# Designing a nanobody against a HicB-like antitoxin

The target is a HicB-like antitoxin domain-containing protein from Jonquetella.

Target sequence: MIYLFTATFTKNDVSGYNARVPDLPGCITTGKDLSDAIDQMKDAMALWLVTAEDEGLEIPTPTPQSLLHCTPDTICSVLKADTVLYRSQTDTRATRKNVSLPL

Starting nanobody, numbered sequentially rather than by an antibody scheme: QVQLVQSGGGLVQAGGSLRLSCAASVRIGSLLVMGWYRQAPGKQRELVADIAYNGGTDYADSGKGRFTISRDNAKNTVYLQMNRLKPEDTAVYYCHALLREGPRRRAWGQGTQVTVSS

Structure prediction before any mutation:
């Protein structure tokens, strides 16, 4: 399915960004810069949603970004997750990451 | 399957501290997220704190500023340090993990009772 949720990105004390999806408890990550944090959050959000689908868990209704508390120190951005696409790219059938490419 | 073994709960007076531990049967760097939920009698299970495999943290408002989540990759263990405990923190605390791969991507610990008396 296609999902749209707002993620929040806040600079951390070390370097880079902390990211979370307020509507999805435990959907968190970090990145070394904003681009990396966005990529990491897209992956984390897709995995969170695939897991909820597989386990029959309730998936919250997205909160409109206008209703979230986006402070000046926080970047808020809507991200898309496609669980059908994610499953096709992470097919465990072939363990593709560990397979040597023959001829 | 991933097993999560909890320790560190118990009875403590208000204002005291406890540290919860959760040891994973796999390297915790292979997990997407680990953390704690809690459930008080008659209430829904709620997030307390999470830590991502790459170090990102999140805290529920109820424990923010009092609770600290951390990890020790060498011991495959995540810790929840709970300071300035209140009677309202009384609950069963469940360790939780989300795996990156596999047919069952969620794991829960057995639960540990935390009781805070006045």
């Amino acid at each position: 399915m296609i999902y749209l949720f707002t993620a929040t990105f806040t600079k951390n004390d070390v370097s880079g960004y902390n990211a979370r999806v307020p509507d999805l408890p435990g959907c968190i990550t970090t990145g070394k810069d904003l681009s990396d944090a966005i990529d990491q959050m897209k992956d984390a959000m897709a995995l969170w949603l695939v897991t909820a689908e597989d386990e029959g868990l309730e998936i919250p209704t997205p909160t409109p970004q206008s209703l979230l508390h986006c402070t000046p120190d926080t970047i808020c951005s809507v991200l898309k997750a496609d669980t059908v696409l994610y499953r096709s790219q992470t097919d465990t059938r072939a363990t593709r990451k560990n397979v040597s490419l023959p001829l | 399957q991933v097993q999560l073994v909890q320790s560190g709960g118990g009875l403590v007076q208000a204002g005291g501290s406890l540290r919860l531990s959760c040891a994973a049967s796999v390297r915790i760097g292979s997990l997407l997220v680990m953390g704690w939920y809690r459930q008080a009698p008659g209430k829904q299970r709620e997030l307390v704190a999470d830590i991502a495999y790459n170090g990102g943290t999140d805290y529920a408002d109820s424990g923010k500023g009092r609770f600290t989540i951390s990890r020790d990759n060498a011991k495959n263990t995540v810790y929840l340090q709970m300071n300035r405990l209140k009677p309202e923190d009384t609950a069963v605390y469940y360790c939780h993990a989300l795996l990156r791969e596999g047919p069952r991507r969620r794991a829960w610990g057995q639960g540990t009772q935390v009781t805070v008396s006045s």

Every structure and change in binding described here comes from computation, not from measurement.

## CDR2 and the target's strands

What does D50Q, in the binder's CDR2, do to the starting design? It is predicted to bind worse. D50 hydrogen-bonds to the backbone of target G26 and rests against target I28. The longer, neutral glutamine may fit poorly there, but the variant has no reliable pose to inspect. The starting design remains the current lead.

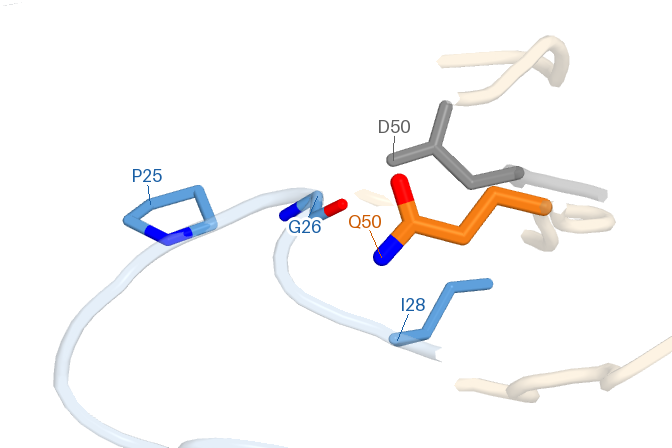
D50Q near target P25, G26 and I28, with the old side chain gray, the new one orange and target residues blue. Throughout, dashed lines are the polar contacts of just the one model drawn; the text follows the consensus of the predictions, so the two can differ.

How about D50T together with G56F, also in CDR2? The predicted effect is positive, and this becomes the current lead. T50 packs against target G26, while F56 lies on target N18 and I28, which glycine only grazed. The pose shifts: binder D58 picks up the hydrogen bond to G26, and binder Y53 and N54 lose theirs to target Q40 and T29. Covering the hydrophobic I28 plausibly helps, though neither change is tested alone.

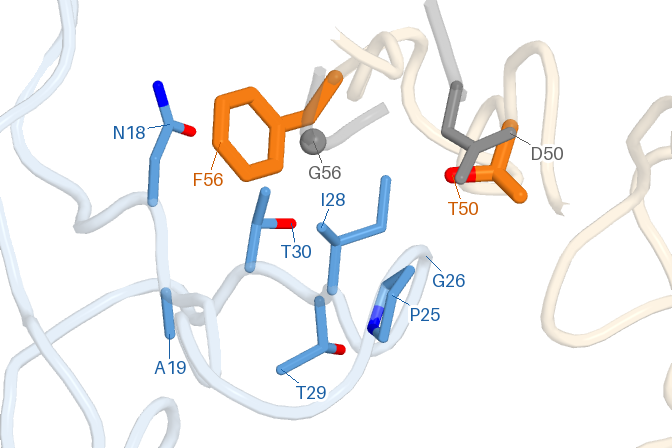
D50T and G56F near target N18, G26 and I28.

What if CDR2 takes F56R and D58Y? The variant scores far below the current lead and cannot be placed with confidence. It gives up both the ring on target I28 and the salt bridge from D58 to target R20. Either loss could be responsible.

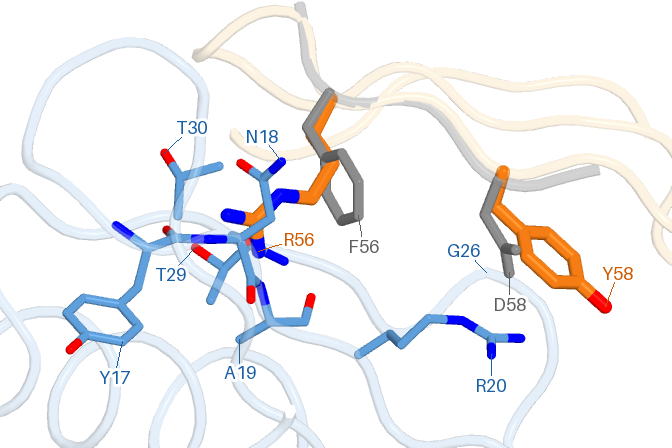
F56R and D58Y, laid onto the earlier design's pose, near target N18, R20 and G26.

## CDR1 and CDR2

Turning to CDR1, what does V33E do? Predicted affinity is lower. V33 only brushes target I28, the glutamate only brushes target G26, and binder D58 loses its hydrogen bond to G26. The likely cost is a charge with no partner beside a hydrophobic patch.

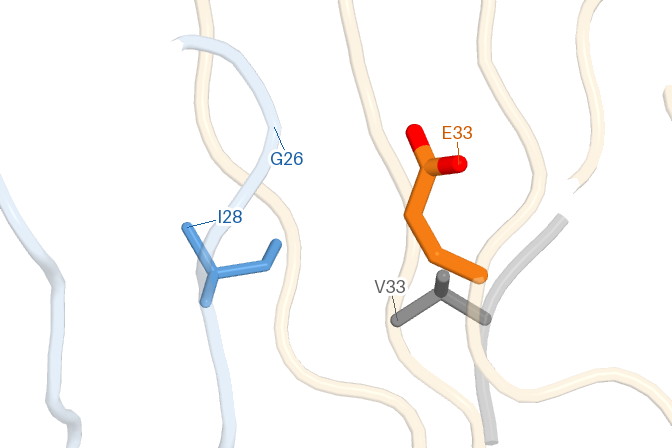
V33E near target G26 and I28.

Back in CDR2, how do I51V and F56V fare? Together they are predicted to diminish binding. Position 51 loses its faint contact with target I28, and V56 keeps I28 but no longer reaches target N18. The pose moves, and two contacts with target G26 disappear. Valine may cover too little surface at 56, though the changes cannot be separated.

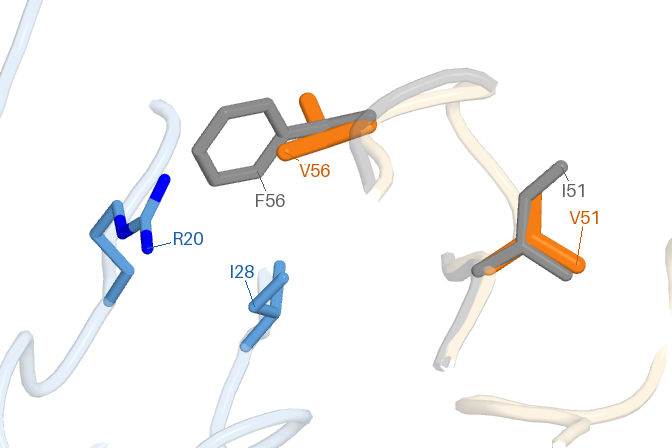
I51V and F56V near target R20 and I28, with the old binder laid onto the new pose.

What happens with L32N in CDR1 and D58F in CDR2? The predicted effect is strongly negative. L32 packed against target A44, while D58 engaged target R20, G26 and I28. No trustworthy pose emerges, but phenylalanine cannot form the salt bridge, which makes position 58 a suspect.

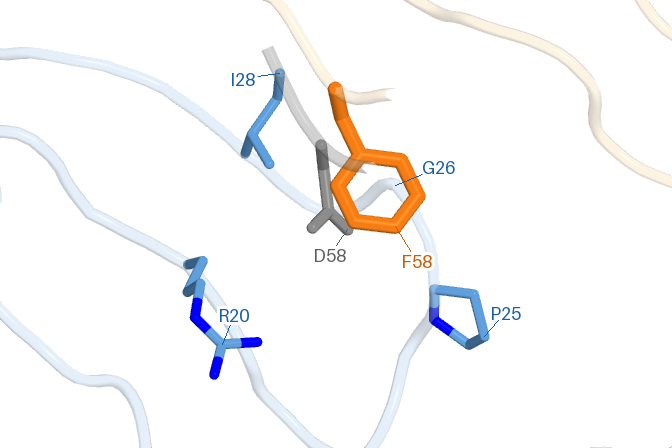
D58F near target R20, G26 and I28.

And F56I on its own? It scores below the current lead. Where phenylalanine lay across target N18 and I28, isoleucine makes no lasting contact, and the binder shifts. Hydrophobicity alone seems insufficient: a broad, flat ring probably suits this strand surface better than a branched side chain.

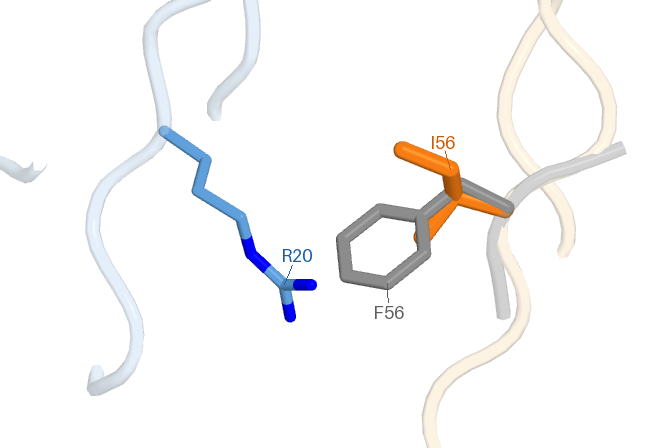
F56I near target R20, with the old binder laid onto the new pose.

## CDR2 and CDR3

What follows from T50D in CDR2 with R106M in CDR3? The design is predicted to bind worse, and its pose is uncertain. T50 packed against target G26, while R106 lay on target T51 and formed a salt bridge with target D54. Methionine cannot pair with that acid, but the restored aspartate may share the blame.

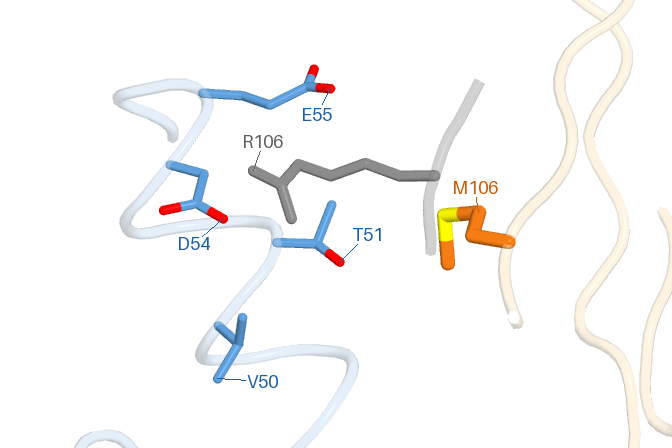
R106M near target T51, D54 and E55.

How does the pair N54R in CDR2 and G102N in CDR3 compare? Its predicted affinity is lower. N54 packed against target T30, which arginine hardly reaches, and position 102 has no stable contact before or after. In the shifted pose, binder R45 gains a salt bridge with target E55, while binder R105 loses one with target D43. This exchange points to no single cause.

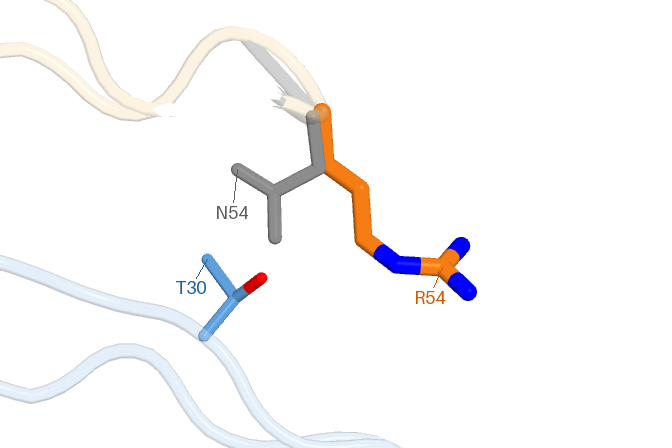
N54R near target T30.

What about T57Y, in CDR2? It is predicted to diminish binding. Both side chains merely skim target I28, and binder Y53 gains packing against target T30. The contacts do not explain the decline.

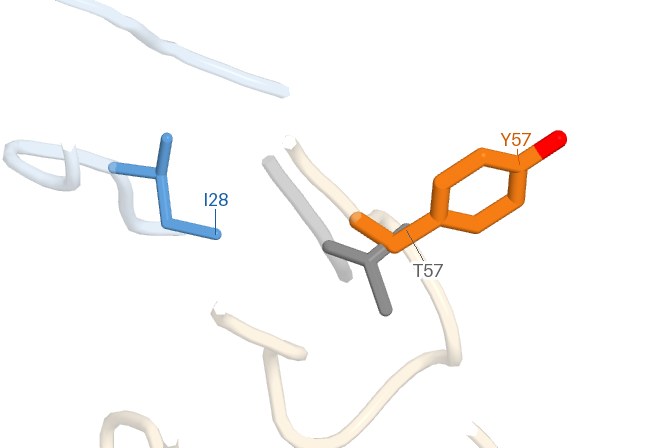
T57Y near target I28.

What does D58G do, alone in the same loop? It is predicted to bind far worse, with no dependable pose. Glycine removes the salt bridge to target R20, the hydrogen bond to target G26 and the packing on target I28. Tyrosine and phenylalanine here also accompanied large predicted losses, so the aspartate's charge and shape probably matter. The current lead still carries just D50T and G56F.

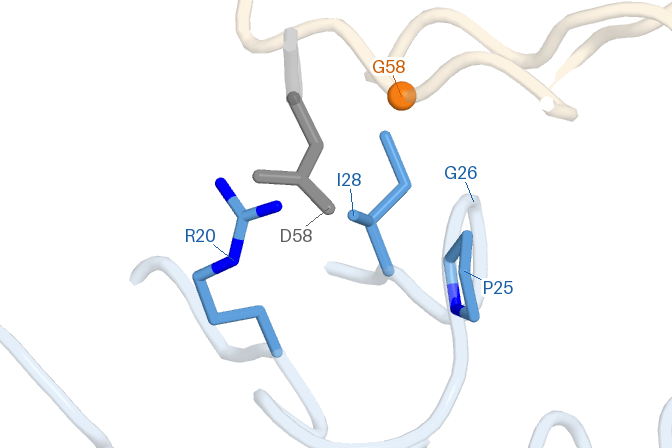
D58G near target R20, G26 and I28.

## The target's helices and the neighboring strand

What comes of R105Y, in CDR3? It is predicted to boost binding greatly and becomes the current lead. Arginine formed a salt bridge with target D43, touched target L47 and hydrogen-bonded to target Y86. Tyrosine packs against target L47, V50 and Y86 and hydrogen-bonds to target T90. As the pose adjusts, binder G102 makes a backbone hydrogen bond with T90, and binder P103 meets target R93. This largely hydrophobic site appears to prefer a ring with a polar tip over a charge.

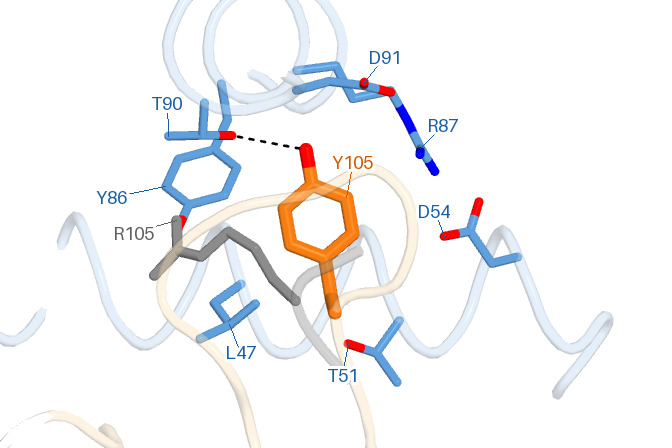
R105Y near target L47, Y86 and T90.

Staying in CDR3, what do G102I and Y105K do? The variant scores below the current lead. I102 packs against target Q40 and D43 in place of glycine's bond to target T90, and K105 keeps none of tyrosine's contacts. The binder moves, and its L32 leaves target A44 and L47. Losing the ring is a plausible cause, though position 102 may contribute.

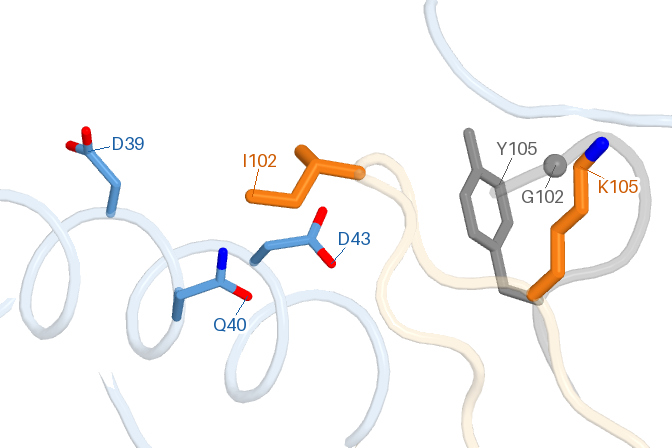
G102I and Y105K near target D39, Q40 and D43, with the old binder laid onto the new pose.

And G102T with Y105I? Predicted affinity is much lower. T102 loses the bond to target T90 and just grazes target R93, I105 finds no steady partner, and binder L32 again leaves the helix. A hydrophobic residue at 105 does not seem sufficient, although here too the loss of glycine clouds the comparison.

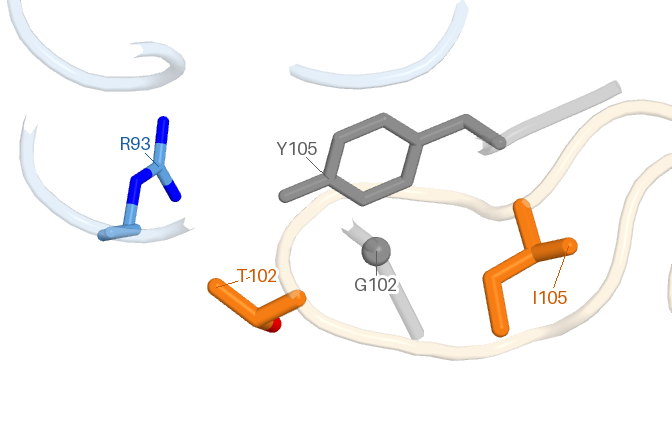
G102T and Y105I near target R93, with the old binder laid onto the new pose.

What does V33E in CDR1 do now that Y105 is present? The predicted effect is strongly negative. Either residue makes only glancing contact with target G26 and I28, but binder T50 loses its packing on I28. An unpaired charge again seems unwelcome, though the contacts hardly account for so large a drop.

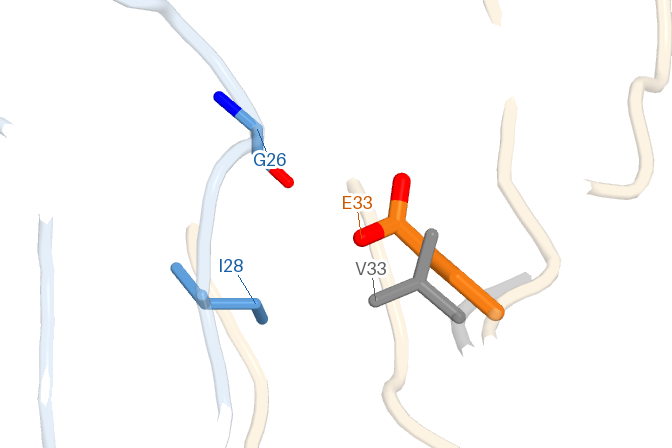
V33E near target G26 and I28.

How does L32N in CDR1 fare with L98W in CDR3? The pair is predicted to bind better and becomes the current lead. N32 gives up leucine's contacts with target A44 and L47, while W98 extends position 98 from target L47 alone to W48 and T51 as well. Binder V33 gains packing on target I28, and binder G102 loses its bond to target T90. The large indole plausibly repays the losses by covering more helix, but neither change is isolated.

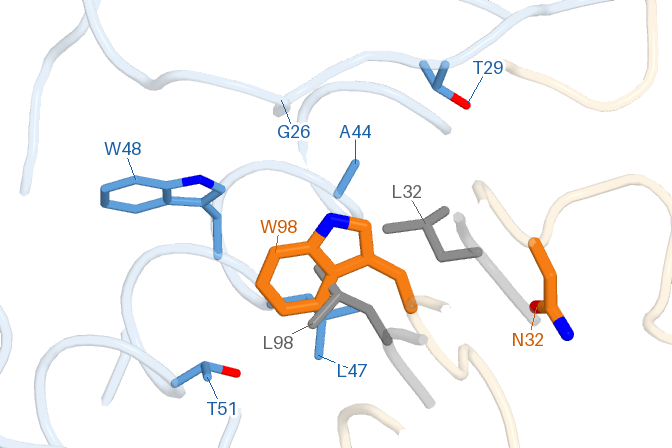
L32N and L98W near target A44, L47, W48 and T51.

## The whole interface

The best design overall carries L32N, D50T, G56F, L98W and R105Y. It is predicted to bind far better than the start, and its interface is modelled with confidence.

Final sequence: QVQLVQSGGGLVQAGGSLRLSCAASVRIGSLNVMGWYRQAPGKQRELVATIAYNGFTDYADSGKGRFTISRDNAKNTVYLQMNRLKPEDTAVYYCHAWLREGPRYRAWGQGTQVTVSS

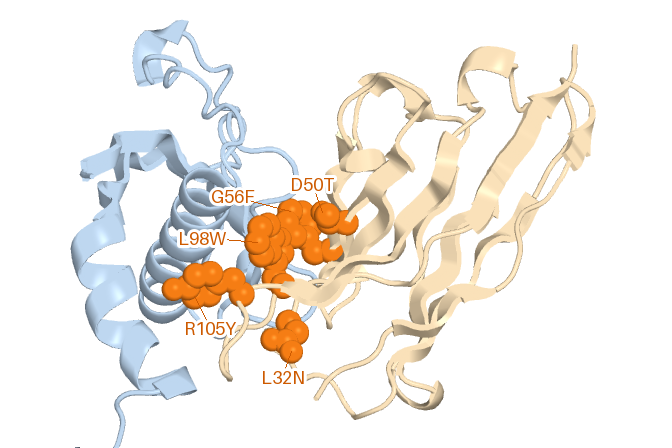
The final complex, with the target pale blue, the binder pale orange and side chains that differ from the start as orange spheres.

So what does this target want? On its strands and the adjoining loop, the predictions favor covering target I28 and G26, with an aromatic ring at binder 56, a small threonine at 50 and an uncharged valine at 33. They strongly favor an aspartate at binder 58, paired with target R20.

On the helices, they favor tyrosine at binder 105, packed against target L47, V50 and Y86 and hydrogen-bonded to target T90. Tryptophan at binder 98, over target L47, W48 and T51, is also favored, on less direct evidence. Around these rings, binder R100 and R106 pair with target D43 and E55, and the CDR3 backbone hydrogen-bonds to target R93.

The predictions argue against glutamate at binder 33, glutamine at 50, tyrosine at 57, any of the tested replacements for D58, and trading the rings at 56 or 105 for branched or charged side chains.